A lysine on one helix of the target stands beside a patch of aromatic and aliphatic side chains, putting a positive charge next to a greasy surface. The target is a YCII-related domain-containing protein from Hyphomicrobiales, possibly just one domain of it, and the binder is a 70-residue helical miniprotein. All structures here are computer-generated, and effects on binding are predicted from them, not measured.

Target sequence: MYVILLRFSSNKQAASSHMAGHNEWIRTGVADGVFLVVGSLQPQQGGAIIARGESREAIEQRVASDPFVREDVVRPEILEMSVNVVADSMAFLTENQAA

Starting binder: SEQEEEFRRALEIFLEILEEMREKAGSSEDLEKLYREIKEALEKGADEEEFDKILGEMWSITQAYLAASQ

Predicted structure:
């Protein structure tokens, strides 16, 4: 399971030109079943994504394809997280950790 | 300054994005508030702190509209 941080860079003003492509990238990740949660870091530090269901190599390649990453609007950090405890409604998060 | 001019151009593009969202998916209280905030920032000039606030709001609102249009 991954926590992906997308922190704004010094080129963050370029976000305006790439926001549609970034949002399509978000849509694709959600549709593929990889992105579980997408949100904004507070205060105004960029975005964060909770992801699962693919290898470290695969998630790195996926993140590299984000137009915001390619155009240096954000700089990604990918934290890999082992799931130890979940709320009852989130039990599905423990089903795939063996891989 | 060069940075201020870059912020102004980005803010103008943000207004165009909000106008397109309004036309395609309809308006909301949050959209109209952000639209006015950006117009005010263009009038008085935006520093980096104000730009960062607007950028974060744009990121949030465009993602919310994406989810609603699914």
């Amino acid at each position: 399971m991954y926590v992906i941080l997308l922190r704004f860079s010094s080129n963050k003003q370029a976000a305006s030109s790439h926001m549609a492509g970034h949002n399509e990238w978000i849509r694709t990740g959600v549709a593929d079943g990889v992105f579980l949660v997408v949100g904004s870091l507070q205060p105004q530090q960029g975005g964060a994504i909770i992801a699962r269901g693919e290898s470290r190599e695969a998630i790195e390649q996926r993140v590299a394809s984000d137009p915001f990453v390619r155009e240096d609007v954000v700089r990604p950090e990918i934290l890999e997280m082992s799931v130890n405890v979940v709320a009852d409604s989130m039990a599905f998060l423990t089903e795939n950790q063996a891989a | 300054s060069e940075q201020e001019e870059e912020f102004r151009r980005a803010l103008e593009i943000f207004l165009e994005i909000l106008e397109e969202m309004r036309e395609k998916a309809g308006s909301s209280e949050d959209l109209e508030k952000l639209y006015r905030e950006i117009k005010e920032a263009l009038e008085k000039g935006a520093d980096e702190e104000e730009f960062d606030k607007i950028l974060g709001e744009m990121w949030s609102i465009t993602q919310a509209y994406l989810a609603a249009s699914q």

That lysine is target K12, which forms salt bridges with binder E48 and D52. Further along the binder's third helix, W59 rests among target L6, F8, H22, G46, G47, F68 and V74. The binder's first helix lies against target Q13, S16 and M19. Each variant is made from, and compared with, the reference: the best design up to that point.

## Variant 1

Could L55H boost the binder's predicted affinity for the target?

Prediction: No, it likely reduces binding sharply. L55, in the binder's third helix, packs against target F8 and K12. With histidine there, the model finds no convincing arrangement of the complex. A polar ring is probably a poor substitute for leucine against an aromatic side chain and the hydrocarbon stem of a lysine.

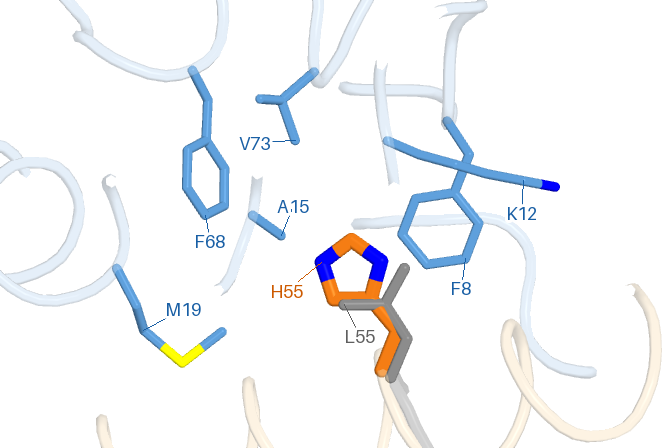
L55H near target F8, K12 and M19, with the old side chain gray, the new one orange and target residues blue. Here and below, any dashes link polar atoms that lie close in one sampled model; the discussion ignores those that don't recur across predictions.

## Variant 2

Pick the word for the T62N variant's predicted binding: stronger or weaker?

Prediction: Neither; about equal. Like threonine, asparagine at this third-helix position touches target M19 and hydrogen-bonds to target N23. Elsewhere, binder W59 trades target H22 for S40, and binder I17 reaches target M19. Either small polar residue seems to serve, and the reference stays unchanged.

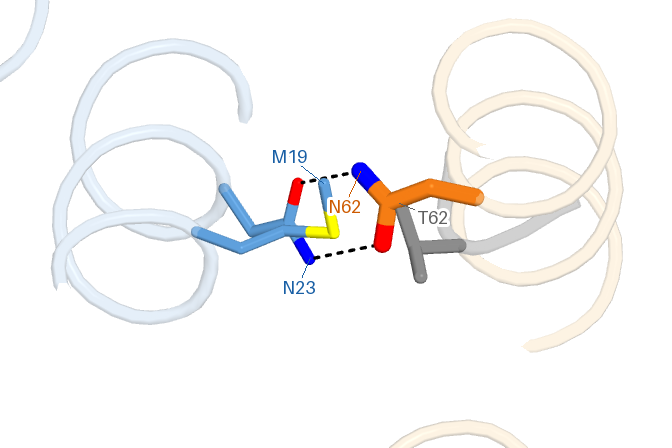
T62N beside target M19 and N23.

## Variant 3

Would the variant with E6D and T62V be expected to bind more weakly than the reference, or more strongly?

Prediction: Weaker, most likely. In the binder's first helix, E6 hydrogen-bonds to target Q13, which the shorter aspartate hardly reaches. V62 keeps the contact with target M19 but has no hydroxyl to bond with target N23. Either loss could be responsible.

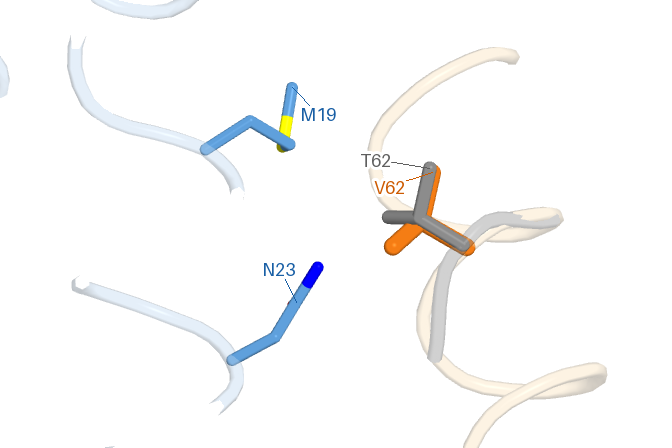
T62V beside target M19 and N23.

## Variant 4

Does D52L hurt the binder's predicted binding?

Prediction: Yes, it hurts. Leucine packs against target F8 and K12, but gives up the salt bridge that aspartate makes with that lysine. The added nonpolar contact apparently fails to repay the lost charge pairing.

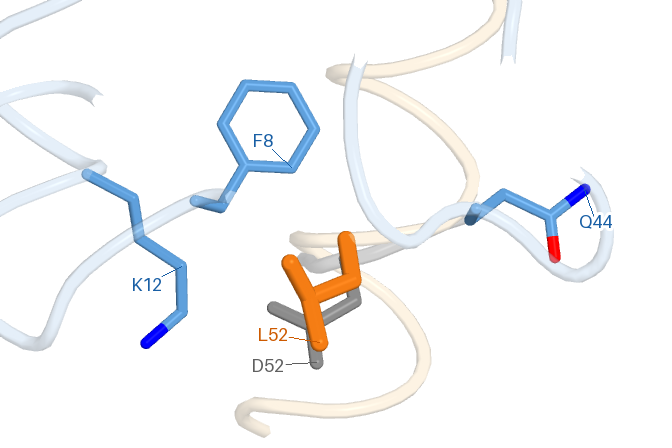
D52L near target F8, K12 and Q44.

## Variant 5

Is the E48Y variant predicted to bind the target more tightly than the reference?

Prediction: No; binding is much weaker. Binder E48 both lies along target K12 and pairs with its charge, whereas the neutral tyrosine only grazes it. Together with D52L, this suggests that the lysine favors acidic partners.

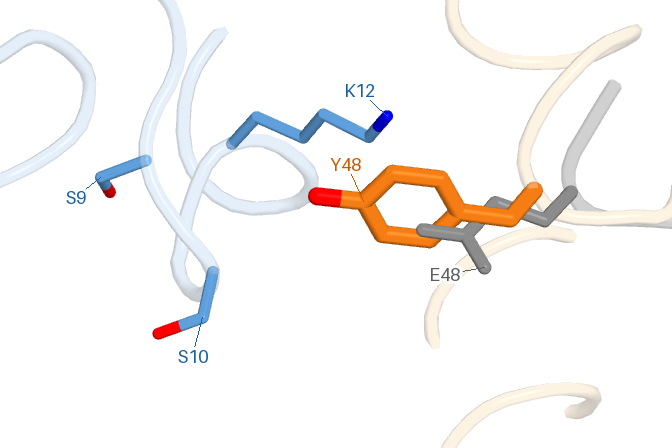
E48Y near target S9, S10 and K12.

## Variant 6

Could I13K with T62F raise the predicted affinity?

Prediction: No, the pair likely reduces binding. Lysine in the binder's first helix touches target S16, as isoleucine does. F62 spreads over target M19, A20 and N23 but cannot keep the hydrogen bond to N23. That loss is a plausible cause, though this variant alone cannot separate the mutations.

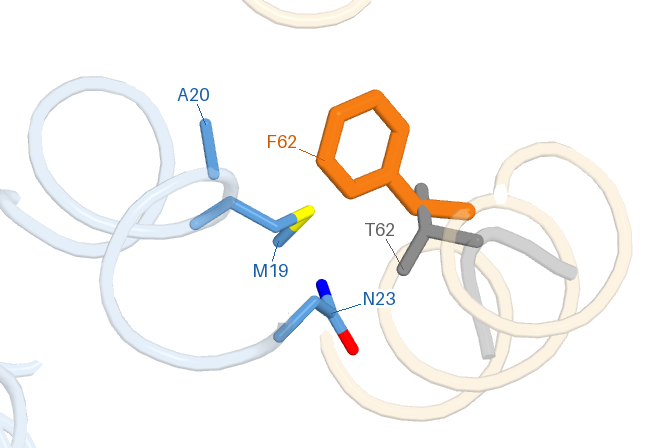
T62F against target M19, A20 and N23.

## Variant 7

Which word fits the predicted binding with L55T and L66V: stronger or weaker?

Prediction: Weaker. The smaller T55 still touches target F8 but no longer reaches target K12. V66, late in the third helix, keeps leucine's contacts with target N23 and R27. Thinner packing at position 55 may matter, but both new residues are also beta-branched and less suited to a helix than leucine.

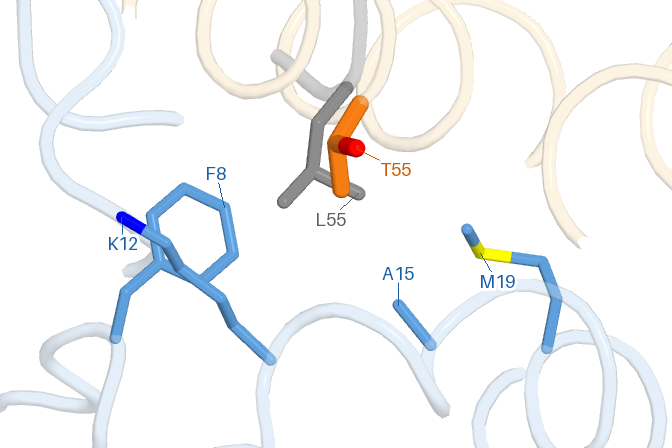
L55T near target F8, K12, A15 and M19.

## Variant 8

Would F51V with L66M be expected to bind more weakly than the reference, or more strongly?

Prediction: Weaker, most likely. Binder F51 covers target K12 and Q13, while valine makes no lasting contact with the target. M66 retains target N23 and R27 and adds I26. Losing the aromatic ring looks the likelier cause, although neither mutation is tested alone.

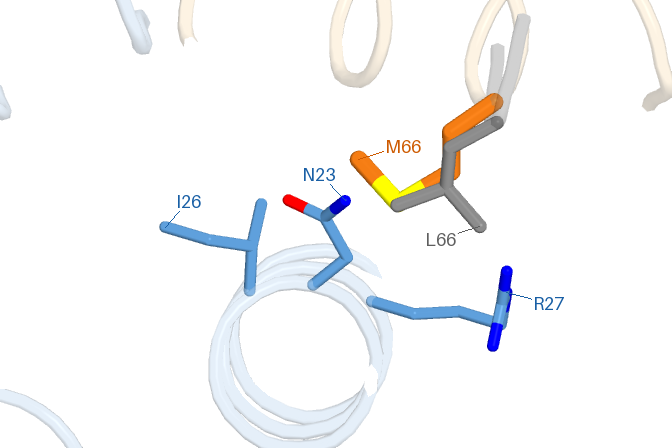
L66M beside target N23, I26 and R27.

## Variant 9

Is Q63R predicted to hurt binding?

Prediction: Yes, it hurts. Q63, in the binder's third helix, only brushes target H22, N23, I26 and V38. Arginine packs on I26 and V38, but binder S60 loses its hydrogen bond to target S40. A charged group may sit poorly against these nonpolar side chains.

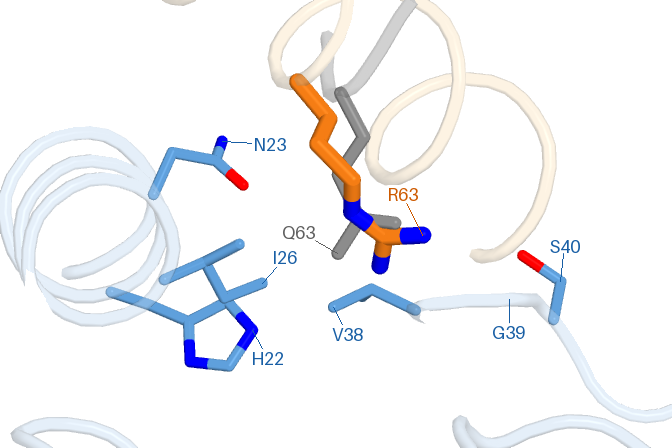
Q63R near target I26, V38, G39 and S40.

## Variant 10

Does the variant with A10K and F14A bind more tightly than the reference in the model?

Prediction: No; binding is far weaker. In the reference's first helix, A10 sits against target Q13, and F14 against target S16 and M19. The variant has no reliable modelled complex. Lysine may crowd a spot that fits alanine, removing the ring may leave a gap, or both.

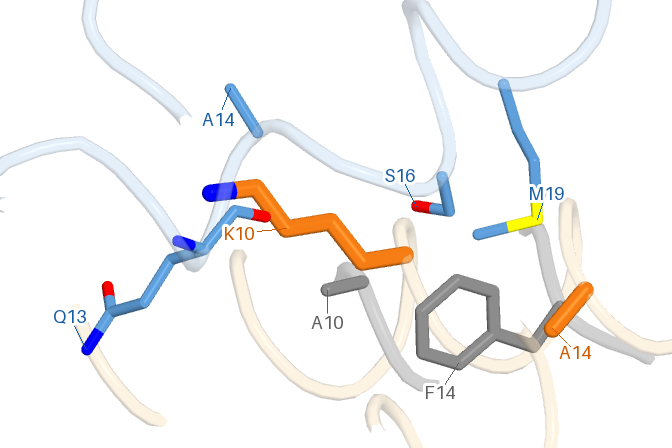
A10K and F14A near target Q13, S16 and M19.

## Variant 11

Could I13K alone boost the predicted affinity?

Prediction: No, binding likely stays level. The lysine keeps the contact with target S16 and adds a hydrogen bond to target S17, which may be worth little where water can compete. The reference is retained. This result also points to T62F as the likely liability in variant 6.

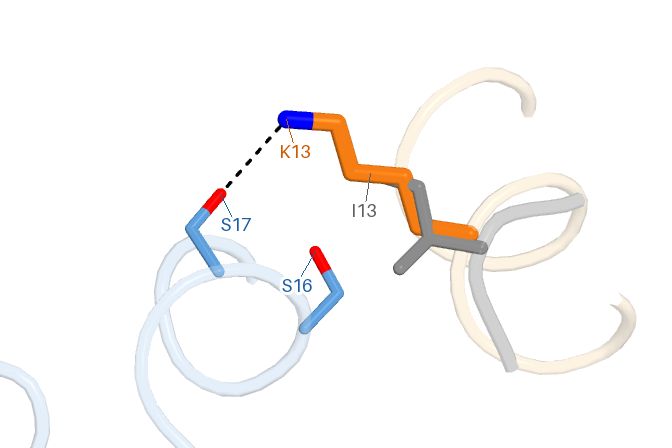
I13K beside target S16 and S17.

## Variant 12

Choose the word for predicted binding with E48R and L66V: stronger or weaker?

Prediction: Weaker, by a wide margin. No trustworthy binding arrangement emerges. Arginine replaces a salt-bridge partner of target K12 with a like charge, so repulsion is a reasonable inference. V66 keeps its contacts with target N23 and R27 in variant 7, making it the lesser suspect without clearing it.

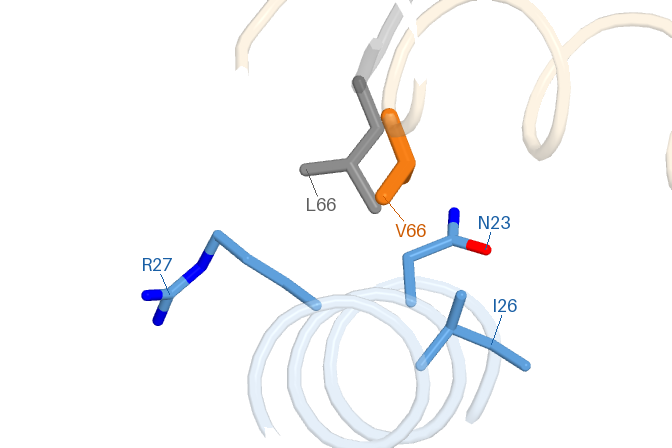
L66V near target N23, I26 and R27.

## Variant 13

Would the F14Y variant be expected to bind more weakly than the reference, or more strongly?

Prediction: Weaker, most likely. Tyrosine still touches target S16 but loses phenylalanine's contact with target M19. Binder A10 also slips off target Q13, and binder F51 off target K12. The added hydroxyl seems to disturb a close fit.

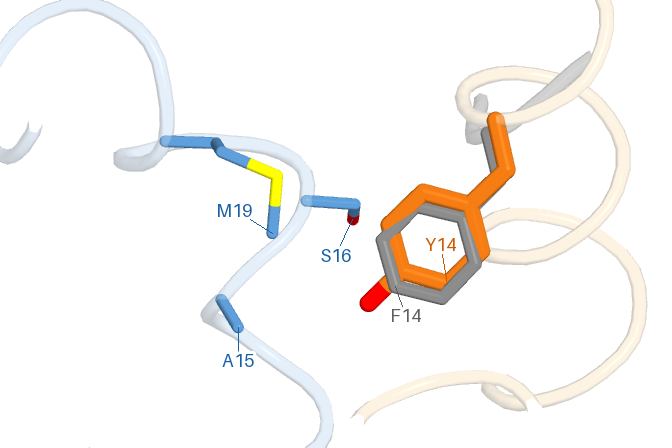
F14Y near target A15, S16 and M19.

## Variant 14

Do F14R and D52F together hurt predicted binding?

Prediction: Yes, severely. The model cannot place this binder with confidence. One mutation puts a charge where a ring meets target S16 and M19, and the other removes a salt bridge to target K12. Both positions have already proved sensitive in the predictions, so both may contribute.

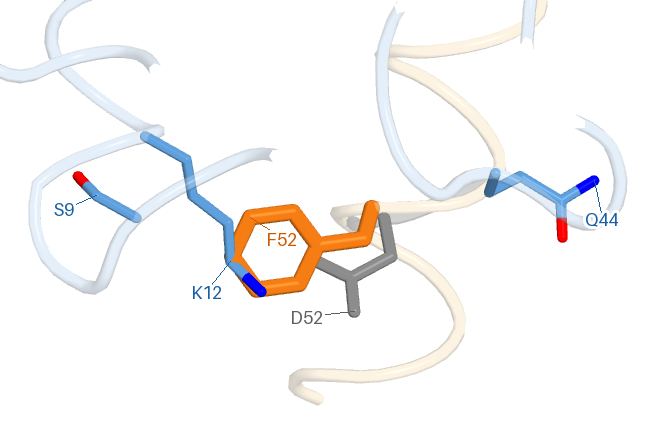
D52F near target S9, K12 and Q44, with the variant laid onto the earlier design's pose.

## Variant 15

Is the variant with T62N and Q63L predicted to bind more tightly than the reference?

Prediction: Yes, it binds more tightly. N62 preserves the contact with target M19 and the hydrogen bond to N23, while L63 settles onto target V38 and G39. Binder W59 again trades target H22 for S40. Because T62N alone makes little difference, leucine's nonpolar fit against the target strand probably supplies the gain. This variant becomes the reference, with both mutations kept.

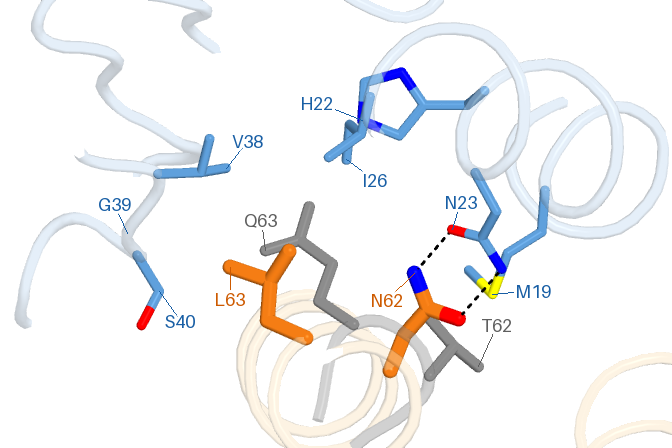
Q63L and T62N near target M19, N23, V38 and G39.

## Variant 16

Could M21Y increase the predicted affinity?

Prediction: Yes, it likely boosts binding. M21, in the binder's first helix, has no persistent contact with the target. Tyrosine reaches across to hydrogen-bond with target N23, and binder S69 gains a hydrogen bond to target R27. These additions plausibly explain the improvement, and Y21 joins the reference.

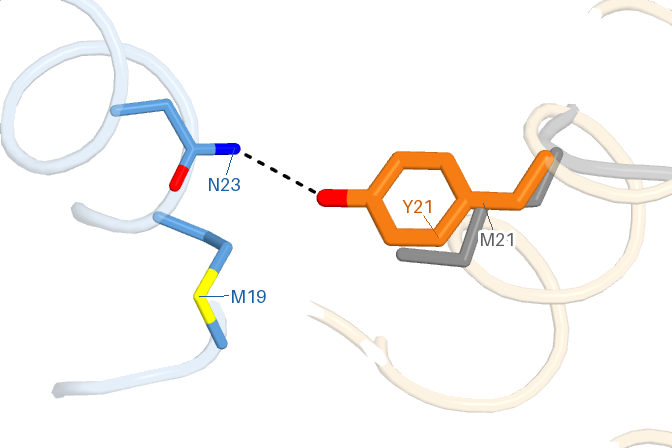
M21Y near target M19 and N23.

## Variant 17

Pick the word for the L63Q variant's predicted binding: stronger or weaker?

Prediction: Weaker. In the current reference, L63 packs on target V38, G39 and S40. The restored glutamine hydrogen-bonds to the backbone of G39 and S40 but loses V38. Those bonds may do little more than replace bonds to water, whereas leucine covers nonpolar surface. This reversal isolates leucine's contribution, and L63 stays.

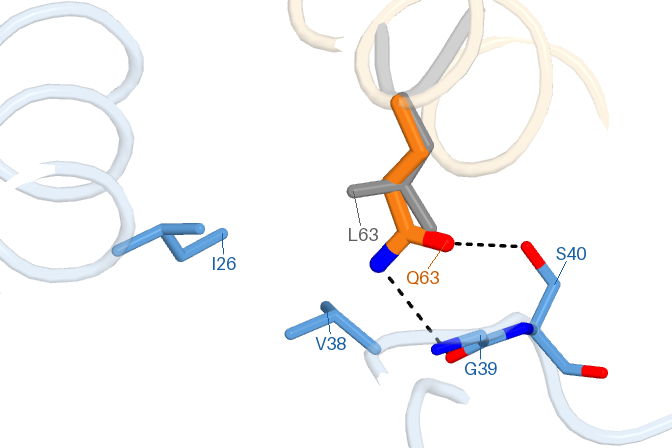
L63Q beside target V38, G39 and S40.

## Variant 18

Would L31M with S69T be expected to bind more weakly than the reference, or more strongly?

Prediction: Stronger, most likely. Position 31, in the binder's second helix, makes no regular contact with the target as either residue. T69, at the end of the third helix, hydrogen-bonds to target R27 just as serine does. The contacts do not explain the gain, and neither mutation can take sole credit. Both pass into the reference.

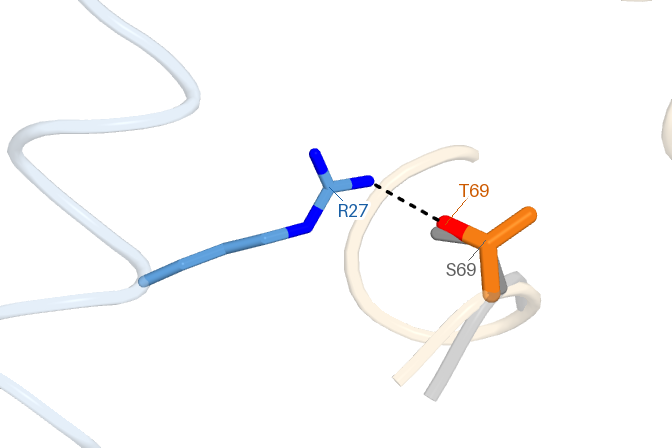
S69T beside target R27.

## Variant 19

Does I13K hurt predicted binding in this reference?

Prediction: No, binding is essentially unchanged. As in variant 11, lysine keeps the contact with target S16 and adds a hydrogen bond to target S17 without a net benefit. The reference keeps isoleucine.

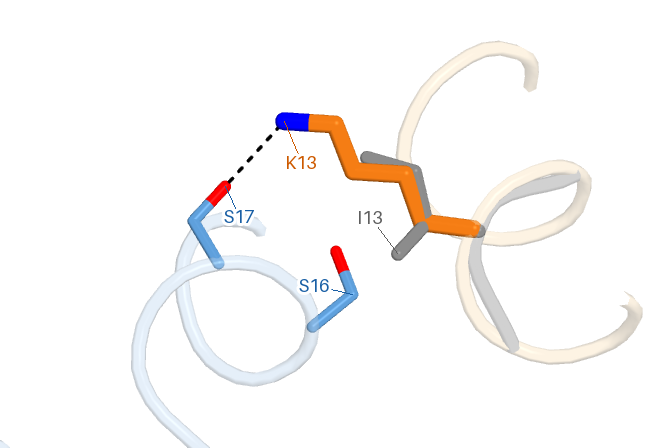
I13K next to target S16 and S17.

## What the target favors

The best design overall is variant 18, which carries M21Y, L31M, T62N, Q63L and S69T. It is predicted to bind far better than the starting binder, and its interface is modelled with confidence.

Final binder: SEQEEEFRRALEIFLEILEEYREKAGSSEDMEKLYREIKEALEKGADEEEFDKILGEMWSINLAYLAATQ

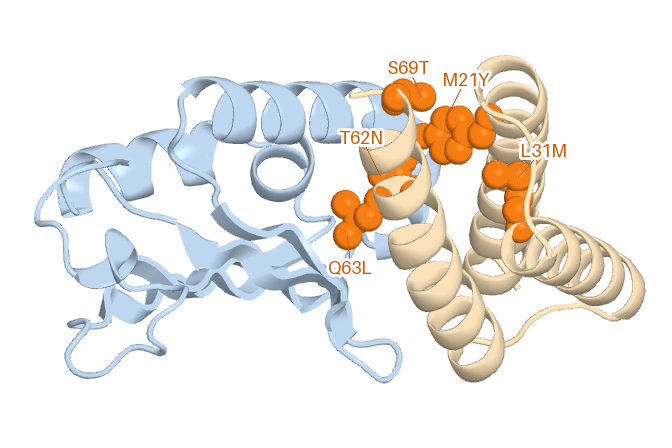
The final complex, with the target pale blue, the binder pale orange and side chains that differ from the start as orange spheres.

Around target K12, the predictions favor acidic residues at binder positions 48 and 52, with F51 and L55 supplying nonpolar packing. Binder W59 occupies the hydrophobic patch formed by target L6, F8, F68 and V74, and binder S60 bonds to target S40, though neither is tested by mutation.

Against target V38 and G39, leucine at binder position 63 is preferred to glutamine or arginine. Target N23 appears to want hydrogen-bond partners: threonine or asparagine at binder position 62, and tyrosine at 21. A hydroxyl at binder position 69 reaches target R27. In the binder's first helix, phenylalanine is favored at 14, while 13 accepts isoleucine or lysine. The evidence for keeping binder E6, A10, F51 and L66 comes only from paired mutations.

The predictions argue against removing or reversing the negative charges beside target K12, putting polar side chains at binder positions 14 or 55, and placing a nonpolar one at 62. They also caution against assuming that an added hydrogen bond will help, especially when it costs nonpolar packing.